# An antibody Fv against an HTH LytTR-type domain protein

The starting design is an antibody Fv whose two chains lie across the strands and loops of an HTH LytTR-type domain-containing protein from Bacteroidota. All structures and binding effects described here come from computation, not from laboratory measurement.

Target sequence: MRTHTNQMPNASKIAYPYLFEKCPPELADKPKYNVTIPTGDILFIEAQVNYSVIYQHHKPAKVFSITIKNLLPRLEAKANHFIRVHKAYIINIHYVAEYTNKFIILKSGKSIPISKRRWKEVNNALSTFGFYVKAA

Starting design: VH: EVQLQQSGPVLVKPGASVKISCKASGYNFLEYSMHWVRQSNGKSLEWIGRINPYDAKTSYKHNFKDKASLTVDKSSSTAYMELHSLTSEDSAVYYCAREQLAYWGQGTTLTVSS VL: QAVVTQESALTTSPGETVTLTCRSSTGNVADNDYFNWVQEKPDHLFTGLIAGTANRLPGVPARFSGSLIGDKAALTITGAQTEDEAIYFCALYSDLKYVFGGGTKLTVL

This is the structural model for those sequences.
Amino acid sequence: MRTHTNQMPNASKIAYPYLFEKCPPELADKPKYNVTIPTGDILFIEAQVNYSVIYQHHKPAKVFSITIKNLLPRLEAKANHFIRVHKAYIINIHYVAEYTNKFIILKSGKSIPISKRRWKEVNNALSTFGFYVKAA
Amino acid sequence: EVQLQQSGPVLVKPGASVKISCKASGYNFLEYSMHWVRQSNGKSLEWIGRINPYDAKTSYKHNFKDKASLTVDKSSSTAYMELHSLTSEDSAVYYCAREQLAYWGQGTTLTVSS
Amino acid sequence: QAVVTQESALTTSPGETVTLTCRSSTGNVADNDYFNWVQEKPDHLFTGLIAGTANRLPGVPARFSGSLIGDKAALTITGAQTEDEAIYFCALYSDLKYVFGGGTKLTVL
């Protein structure tokens, strides 16, 4: 089976909506209000018990007190290229380099597992963006 | 604690093959790719290739495609690199390194000498 | 193909901030390129520091940070310590392959 690699636009060059709204200026210095992340900067999101870790393109990861289950609808309201691939992971399809029936390989070199029950949905979404599953 | 324990130093004659092992512990072996890197005396590090332990899928730097063969044994959480048709130019210290180069083995010194 | 260039040597003192840089010969940092930093201490002791250009790997002290400065990758050590004396390799990750730089020898006096 051949792998077809898609070139996706550079996320940092496109004005993307923010995952969270910018806070009012009077609250900007408070820790819980001083957070904005352009959706185009998000590589993937990892669940850690009661937190989500948002890994960013060329920026340090940020930690939020929210589950990925509750975070996913916010992402879906802002963009169509996020998908939950595993109980612990949401990915940004724009940063996929390749995938198999078990793992997604991101352009950063990180491997993300695909849960068995989500495989059909994930494969369909990636195929829509022009990717092919890579044979073992 | 993540550990990558490599097999000991090797001395072989030109033309031989050698198989270097890298035993992983402290994490789920199947969830992370394994990379192989060599360091030649007086030279920088050189990436050789990688293997995904779950499905044994490999990829190699072009000049290593016929030199190296990467495999895994899932039951022992061990990655292997076999090096073929060795010459003195292959004398180096060889390392396994887990995905994103996060954790490294202690290195395996390979000496190819007549 | 790509050649990754680093400073050959840098000297700093304990408590100072030092920045190591890494440049790819192919010009501007591509949007699909990512950089790793690896530390080599005596007796071939290698430790990953930074992956994905800016993400500290598990167990790495907070004084280490990765960033882009213009078209270069940078490793910054804020408040260098004597145990940070080591060789630091940059690795370009592009097209699913790594290319290593020649390493920077950091001396802490």

Heavy- and light-chain residues carry the prefixes H: and L:, and target residues have none. Numbering is sequential along each chain and follows no antibody scheme.

On the heavy side, CDR-H2 forms a salt bridge with Glu98 and rests against Lys102 and Phe103, while CDR-H3 follows the stretch from Ser108 to Ser111. CDR-L1 and CDR-L2 gather around the loop from His57 to Ala61, and CDR-L3 reaches Ala97, Glu98 and Lys107 to Gly109. Each step mutates the current lead, initially this design, and is compared with it.

## The light-chain loops and nearby heavy-chain contacts

Step 1 is H:Gln100Asn + L:Asp31Leu. H:Gln100, in CDR-H3, hydrogen-bonds to the Ser108 backbone and lies against Gly109 and Lys110. L:Asp31, in CDR-L1, hydrogen-bonds to Asn10. The predicted result is a large loss in binding. The variant has no reliable placement on the target. Asparagine has a shorter reach and leucine has no polar group, so either hydrogen bond could be lost, but the two effects cannot be separated.

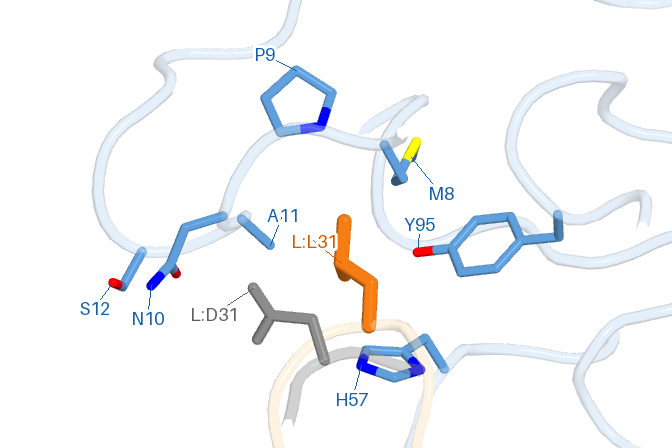
L:Asp31Leu near Asn10, Ser12 and His57, with the old side chain in gray, the new one in orange and target residues in blue. Each close-up shows one of several predicted models, with close polar atoms joined by dashes; the text follows the consensus of the predictions, so the two can differ.

Step 2 is L:Asn32Tyr + L:Asn55Ile. The first asparagine, in CDR-L1, hydrogen-bonds to Lys107, and the second, in CDR-L2, to the Ala61 backbone. If tested, the pair should come out far behind the current lead. Its position on the target is uncertain. Replacing small amides with a bulky ring and a branched hydrocarbon may disrupt either polar contact.

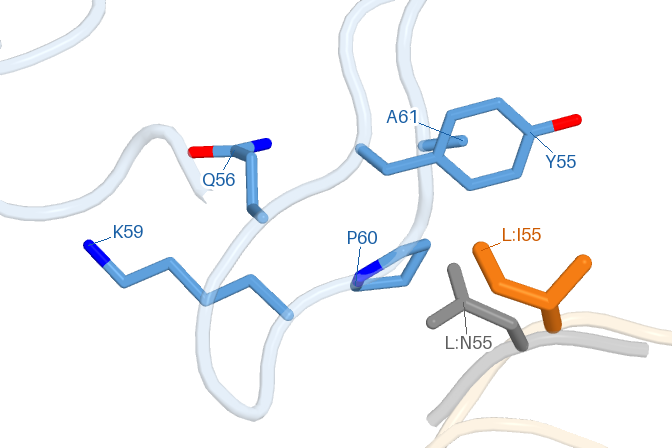
L:Asn55Ile laid onto the earlier design's pose, beside Tyr55, Pro60 and Ala61.

Step 3 is H:Glu31Trp + L:Asp31Glu + L:Tyr34Leu. H:Glu31, in CDR-H1, only grazes Phe103 and Ser111, and L:Asp31 bonds to Asn10. L:Tyr34, in CDR-L1, nestles among Leu43, His57, His58, Lys107 and Ser108, with a hydrogen bond to His57. The mutations make predicted binding much weaker, and no dependable pose emerges. Losing the well-connected tyrosine is a plausible cause, though the other two changes may contribute.

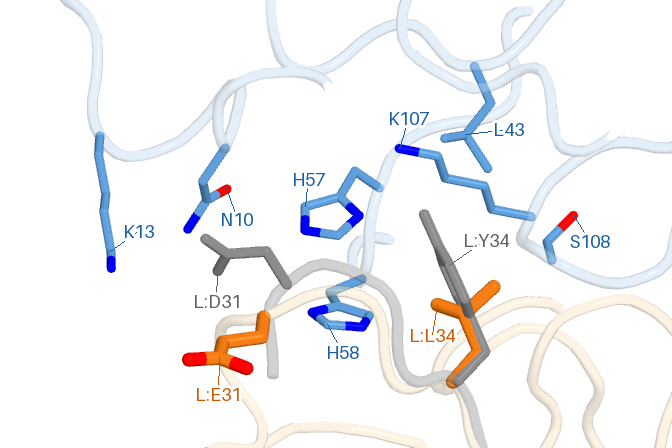
L:Tyr34Leu + L:Asp31Glu laid onto the earlier design's pose, with Asn10, Leu43, His57, His58 and Lys107.

Step 4, L:Asn55His, changes only the residue that bonds to the Ala61 backbone. The computed result is a large loss, again without a trustworthy pose. Histidine can form hydrogen bonds, but its ring is larger and holds its polar atoms differently. Together with step 2, this suggests that the site depends on asparagine's size and geometry.

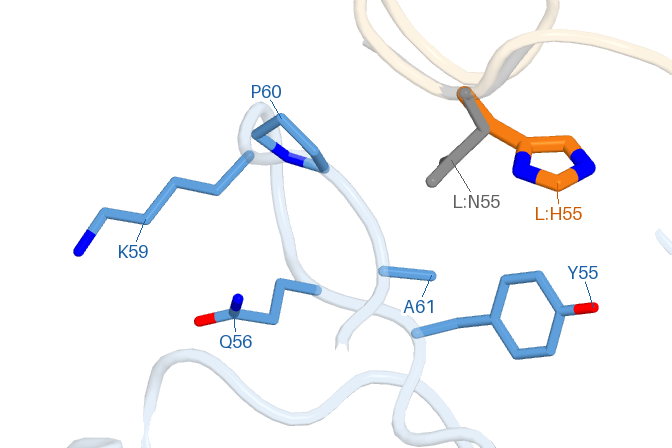
L:Asn55His laid onto the earlier design's pose, near Gln56, Pro60 and Ala61.

## The strands around Phe103 and Ser111

Step 5 is H:Asn52Phe, at a CDR-H2 position that just brushes Phe103. It is expected to come out far ahead, and it becomes the current lead. The new ring sits against Phe103, Ile105 and Ser111. Nearby, H:Glu31 settles against Phe103, and H:Tyr54 gains contact with Thr100 and a hydrogen bond to Asn101. Phenylalanine probably covers a hydrophobic patch that asparagine leaves largely unused.

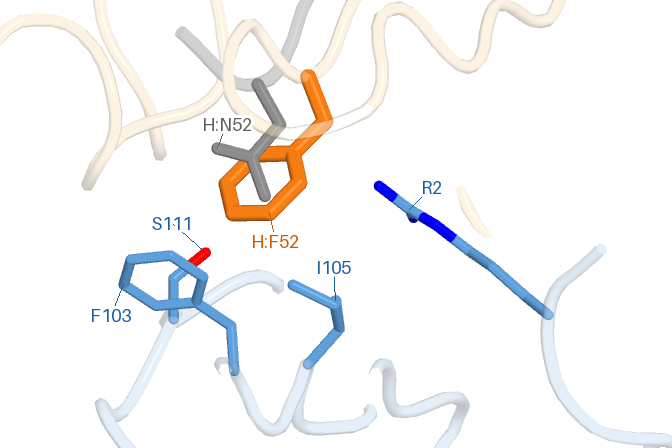
H:Asn52Phe beside Phe103, Ile105 and Ser111.

Step 6 is H:Glu31Gly + H:Tyr54Phe + L:Tyr34Lys. H:Glu31 touches Phe103. H:Tyr54, in CDR-H2, contacts Thr100, Lys102 and Phe103 and bonds to Asn101, while L:Tyr34 occupies its niche by His57. The combination makes modelled binding much weaker, with no convincing pose. It removes one side chain, deletes a hydroxyl and puts a positive charge near Lys107, any of which could matter. As in step 3, L:Tyr34 is a suspect but is not isolated.

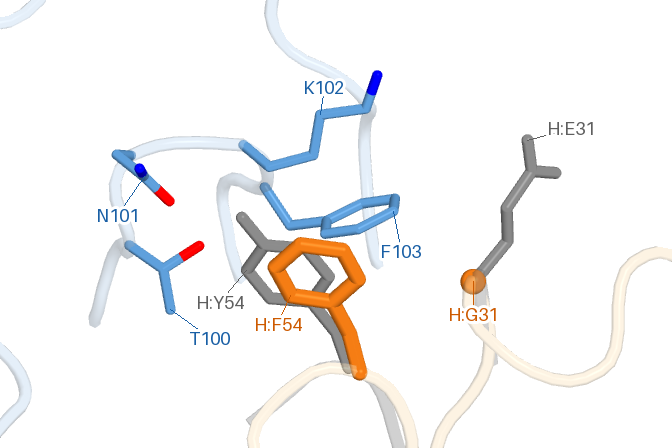
H:Tyr54Phe + H:Glu31Gly laid onto the earlier design's pose, with Thr100, Asn101, Lys102 and Phe103.

Step 7, H:Gln100Arg, replaces the glutamine that bonds to the Ser108 backbone and touches Gly109 and Lys110. The prediction is a loss relative to the current lead. Arginine still touches Lys110 but lacks the backbone bond, and elsewhere L:Asp31 loses a bond to the Ser12 backbone. Repulsion from the positive charge of Lys110 is a likely cause.

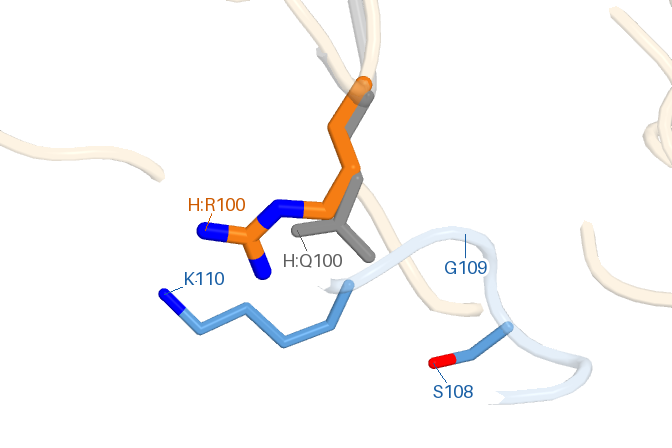
H:Gln100Arg beside Ser108, Gly109 and Lys110.

Step 8 is H:Glu31Arg + H:Ala56Gly + L:Asp33Gly. H:Glu31 rests on Phe103, H:Ala56 in CDR-H2 has no lasting target contact, and L:Asp33 in CDR-L1 bonds to His58 through its own backbone. This variant should come out ahead, and all three mutations are carried forward. H:Arg31 hydrogen-bonds to Tyr89 and Ser111 and reaches Pro113, although it also approaches Lys110. H:Gly56 makes no steady contact, and L:Gly33 only skims His58. L:Ala30 and L:Thr53 gain bonds to His57 and His58 respectively, while H:Tyr54 loses its Thr100 and Asn101 contacts. Arginine's long reach may explain the gain, but no variant tests it alone.

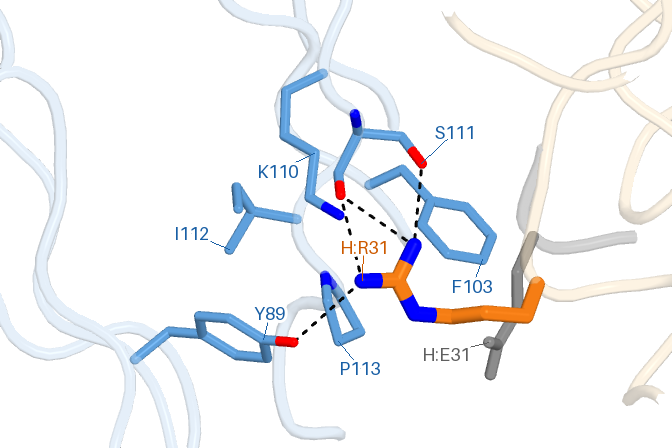
H:Glu31Arg among Tyr89, Phe103, Lys110, Ser111 and Pro113.

## The rim of the interface

Step 9, H:Leu30Met, alters a CDR-H1 residue in marginal contact with Phe103. It makes no appreciable difference to predicted binding and is not kept. Methionine is just as peripheral, which probably explains the tie, although L:Ala30 loses its bond to His57.

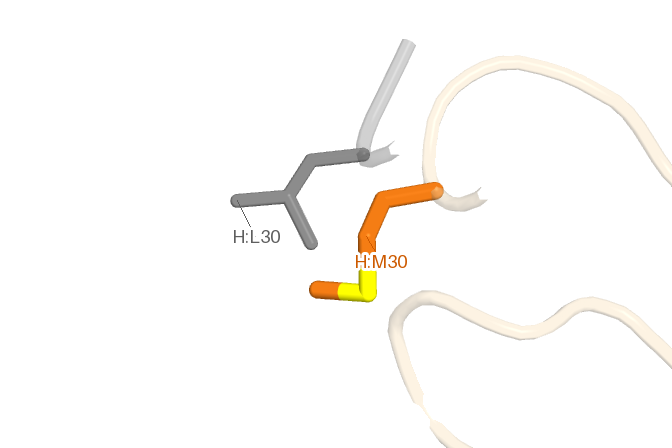
H:Leu30Met, with no target residue close enough to be drawn.

Step 10 is L:Asp95Glu, at a CDR-L3 position with no stable target contact. The computed result is parity, so the current lead stays. Glutamate keeps the charge and likewise finds no partner. H:Phe52 loses contact with Ser111, apparently at little cost.

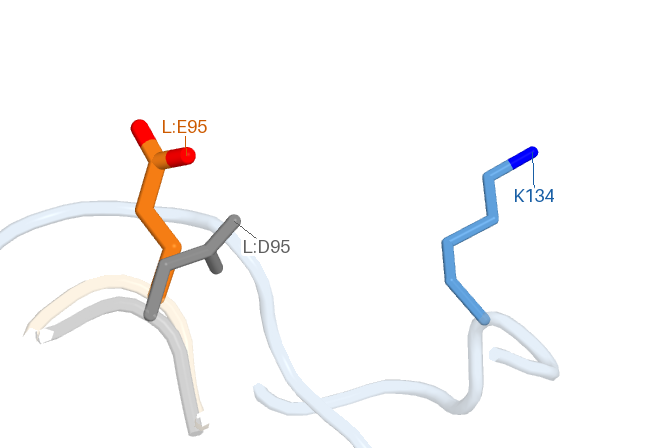
L:Asp95Glu near Lys134.

## From Glu98 to Lys110

Step 11 is H:Lys57Arg + L:Tyr93Leu. H:Lys57, in CDR-H2, makes only glancing contact with Thr100, Lys134 and Ala136. L:Tyr93, in CDR-L3, lies along Lys107, Ser108 and Gly109. The pair is expected to come out ahead and becomes the current lead. H:Arg57 forms a salt bridge with Glu98 and hydrogen-bonds to the backbones of Tyr99 and Lys134, while L:Leu93 keeps only Ser108. H:Phe52 and H:Tyr54 gain contact with Thr100, and H:Arg31 gains Phe103 but loses bonds to Ser111. Arginine's guanidinium group can serve several acceptors at once, a plausible source of the gain, though the leucine's share is unknown.

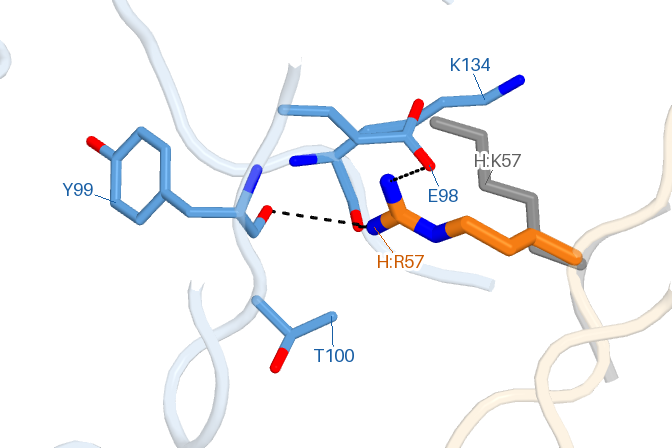
H:Lys57Arg with the old binder laid onto the new pose, beside Glu98, Tyr99, Thr100 and Lys134.

Step 12, H:Gln100Leu, returns to the glutamine that bonds to the Ser108 backbone and touches Lys110. Modelled binding is about the same, and glutamine stays. Leucine gives up the bond but fits against Gly109 and Lys110. The bond therefore seems replaceable, which points to charge as the problem in step 7 and leaves the asparagine's role in step 1 unresolved.

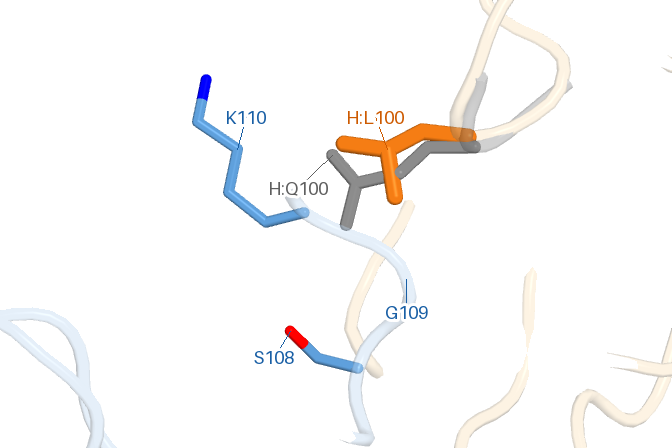
H:Gln100Leu beside Ser108, Gly109 and Lys110.

## The His58 loop and the target's C-terminus

Step 13 is L:Thr53Lys, in CDR-L2, where threonine sits against His58 and hydrogen-bonds to it. The predicted result is a loss relative to the current lead. Lysine bonds to His57 instead, and both L:Gly33 and L:Tyr34 lose contacts with His58. The longer side chain seems to loosen the fit around that histidine, even though H:Arg31 regains its bonds to Ser111.

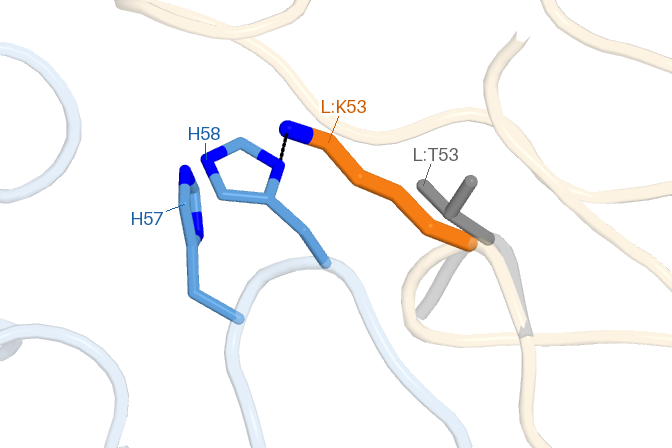
L:Thr53Lys beside His57 and His58.

Step 14, H:Asp55Asn, changes a CDR-H2 residue that rests against Ala136. It should come out level with the current lead and is not adopted. Asparagine has a similar shape and keeps that contact, so the negative charge appears dispensable. Other contacts shift without net effect: H:Arg31 trades Tyr89 for Ser111, and H:Tyr54 loses a bond to Asn101.

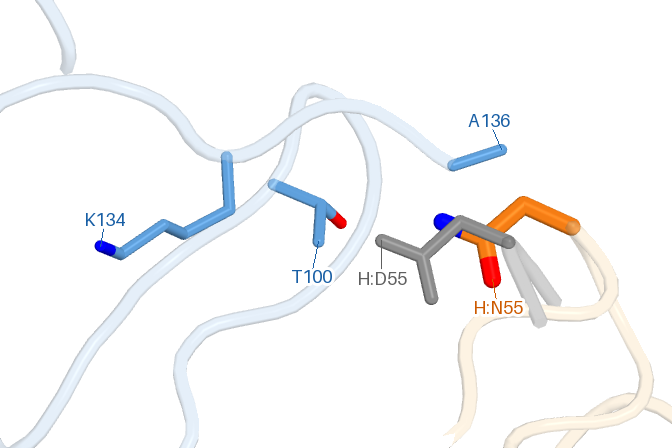
H:Asp55Asn near Thr100, Lys134 and Ala136.

## The final design

The best design is the lead from step 11, carrying H:Glu31Arg + H:Asn52Phe + H:Ala56Gly + H:Lys57Arg + L:Asp33Gly + L:Tyr93Leu. It is predicted to bind far better than the start, and its interface is modelled with confidence.

Final design: VH: EVQLQQSGPVLVKPGASVKISCKASGYNFLRYSMHWVRQSNGKSLEWIGRIFPYDGRTSYKHNFKDKASLTVDKSSSTAYMELHSLTSEDSAVYYCAREQLAYWGQGTTLTVSS VL: QAVVTQESALTTSPGETVTLTCRSSTGNVADNGYFNWVQEKPDHLFTGLIAGTANRLPGVPARFSGSLIGDKAALTITGAQTEDEAIYFCALLSDLKYVFGGGTKLTVL

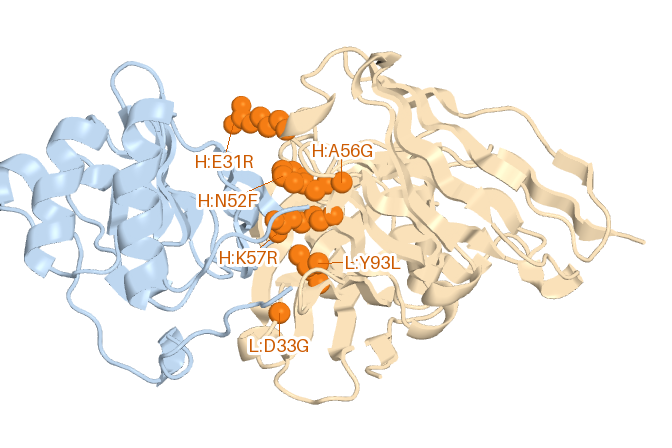
The whole final complex, with the target in pale blue, the binder in pale orange and side chains that differ from the start as orange spheres.

## What this target wants from a binder

The predictions favor an aromatic ring at H:52 over Phe103 and Ile105, the only gain traced to a single mutation. They also favor designs with arginine at H:57, joining H:Arg50 at Glu98, and at H:31, reaching Tyr89 and Pro113, though both arrive alongside other mutations. H:Glu99, which bonds to Ser111, is never varied.

On the light chain, they favor small polar side chains: asparagine at L:55 for the Ala61 backbone and threonine at L:53 for His58. L:Tyr34 looks worth keeping for its broad contact around His57, although it is never changed alone.

H:100 accepts an uncharged glutamine or leucine, and conservative swaps at H:30, H:55 and L:95 change little. The predictions argue against a positive charge at H:100 beside Lys110, a long lysine at L:53 and a bulkier replacement for L:Asn55.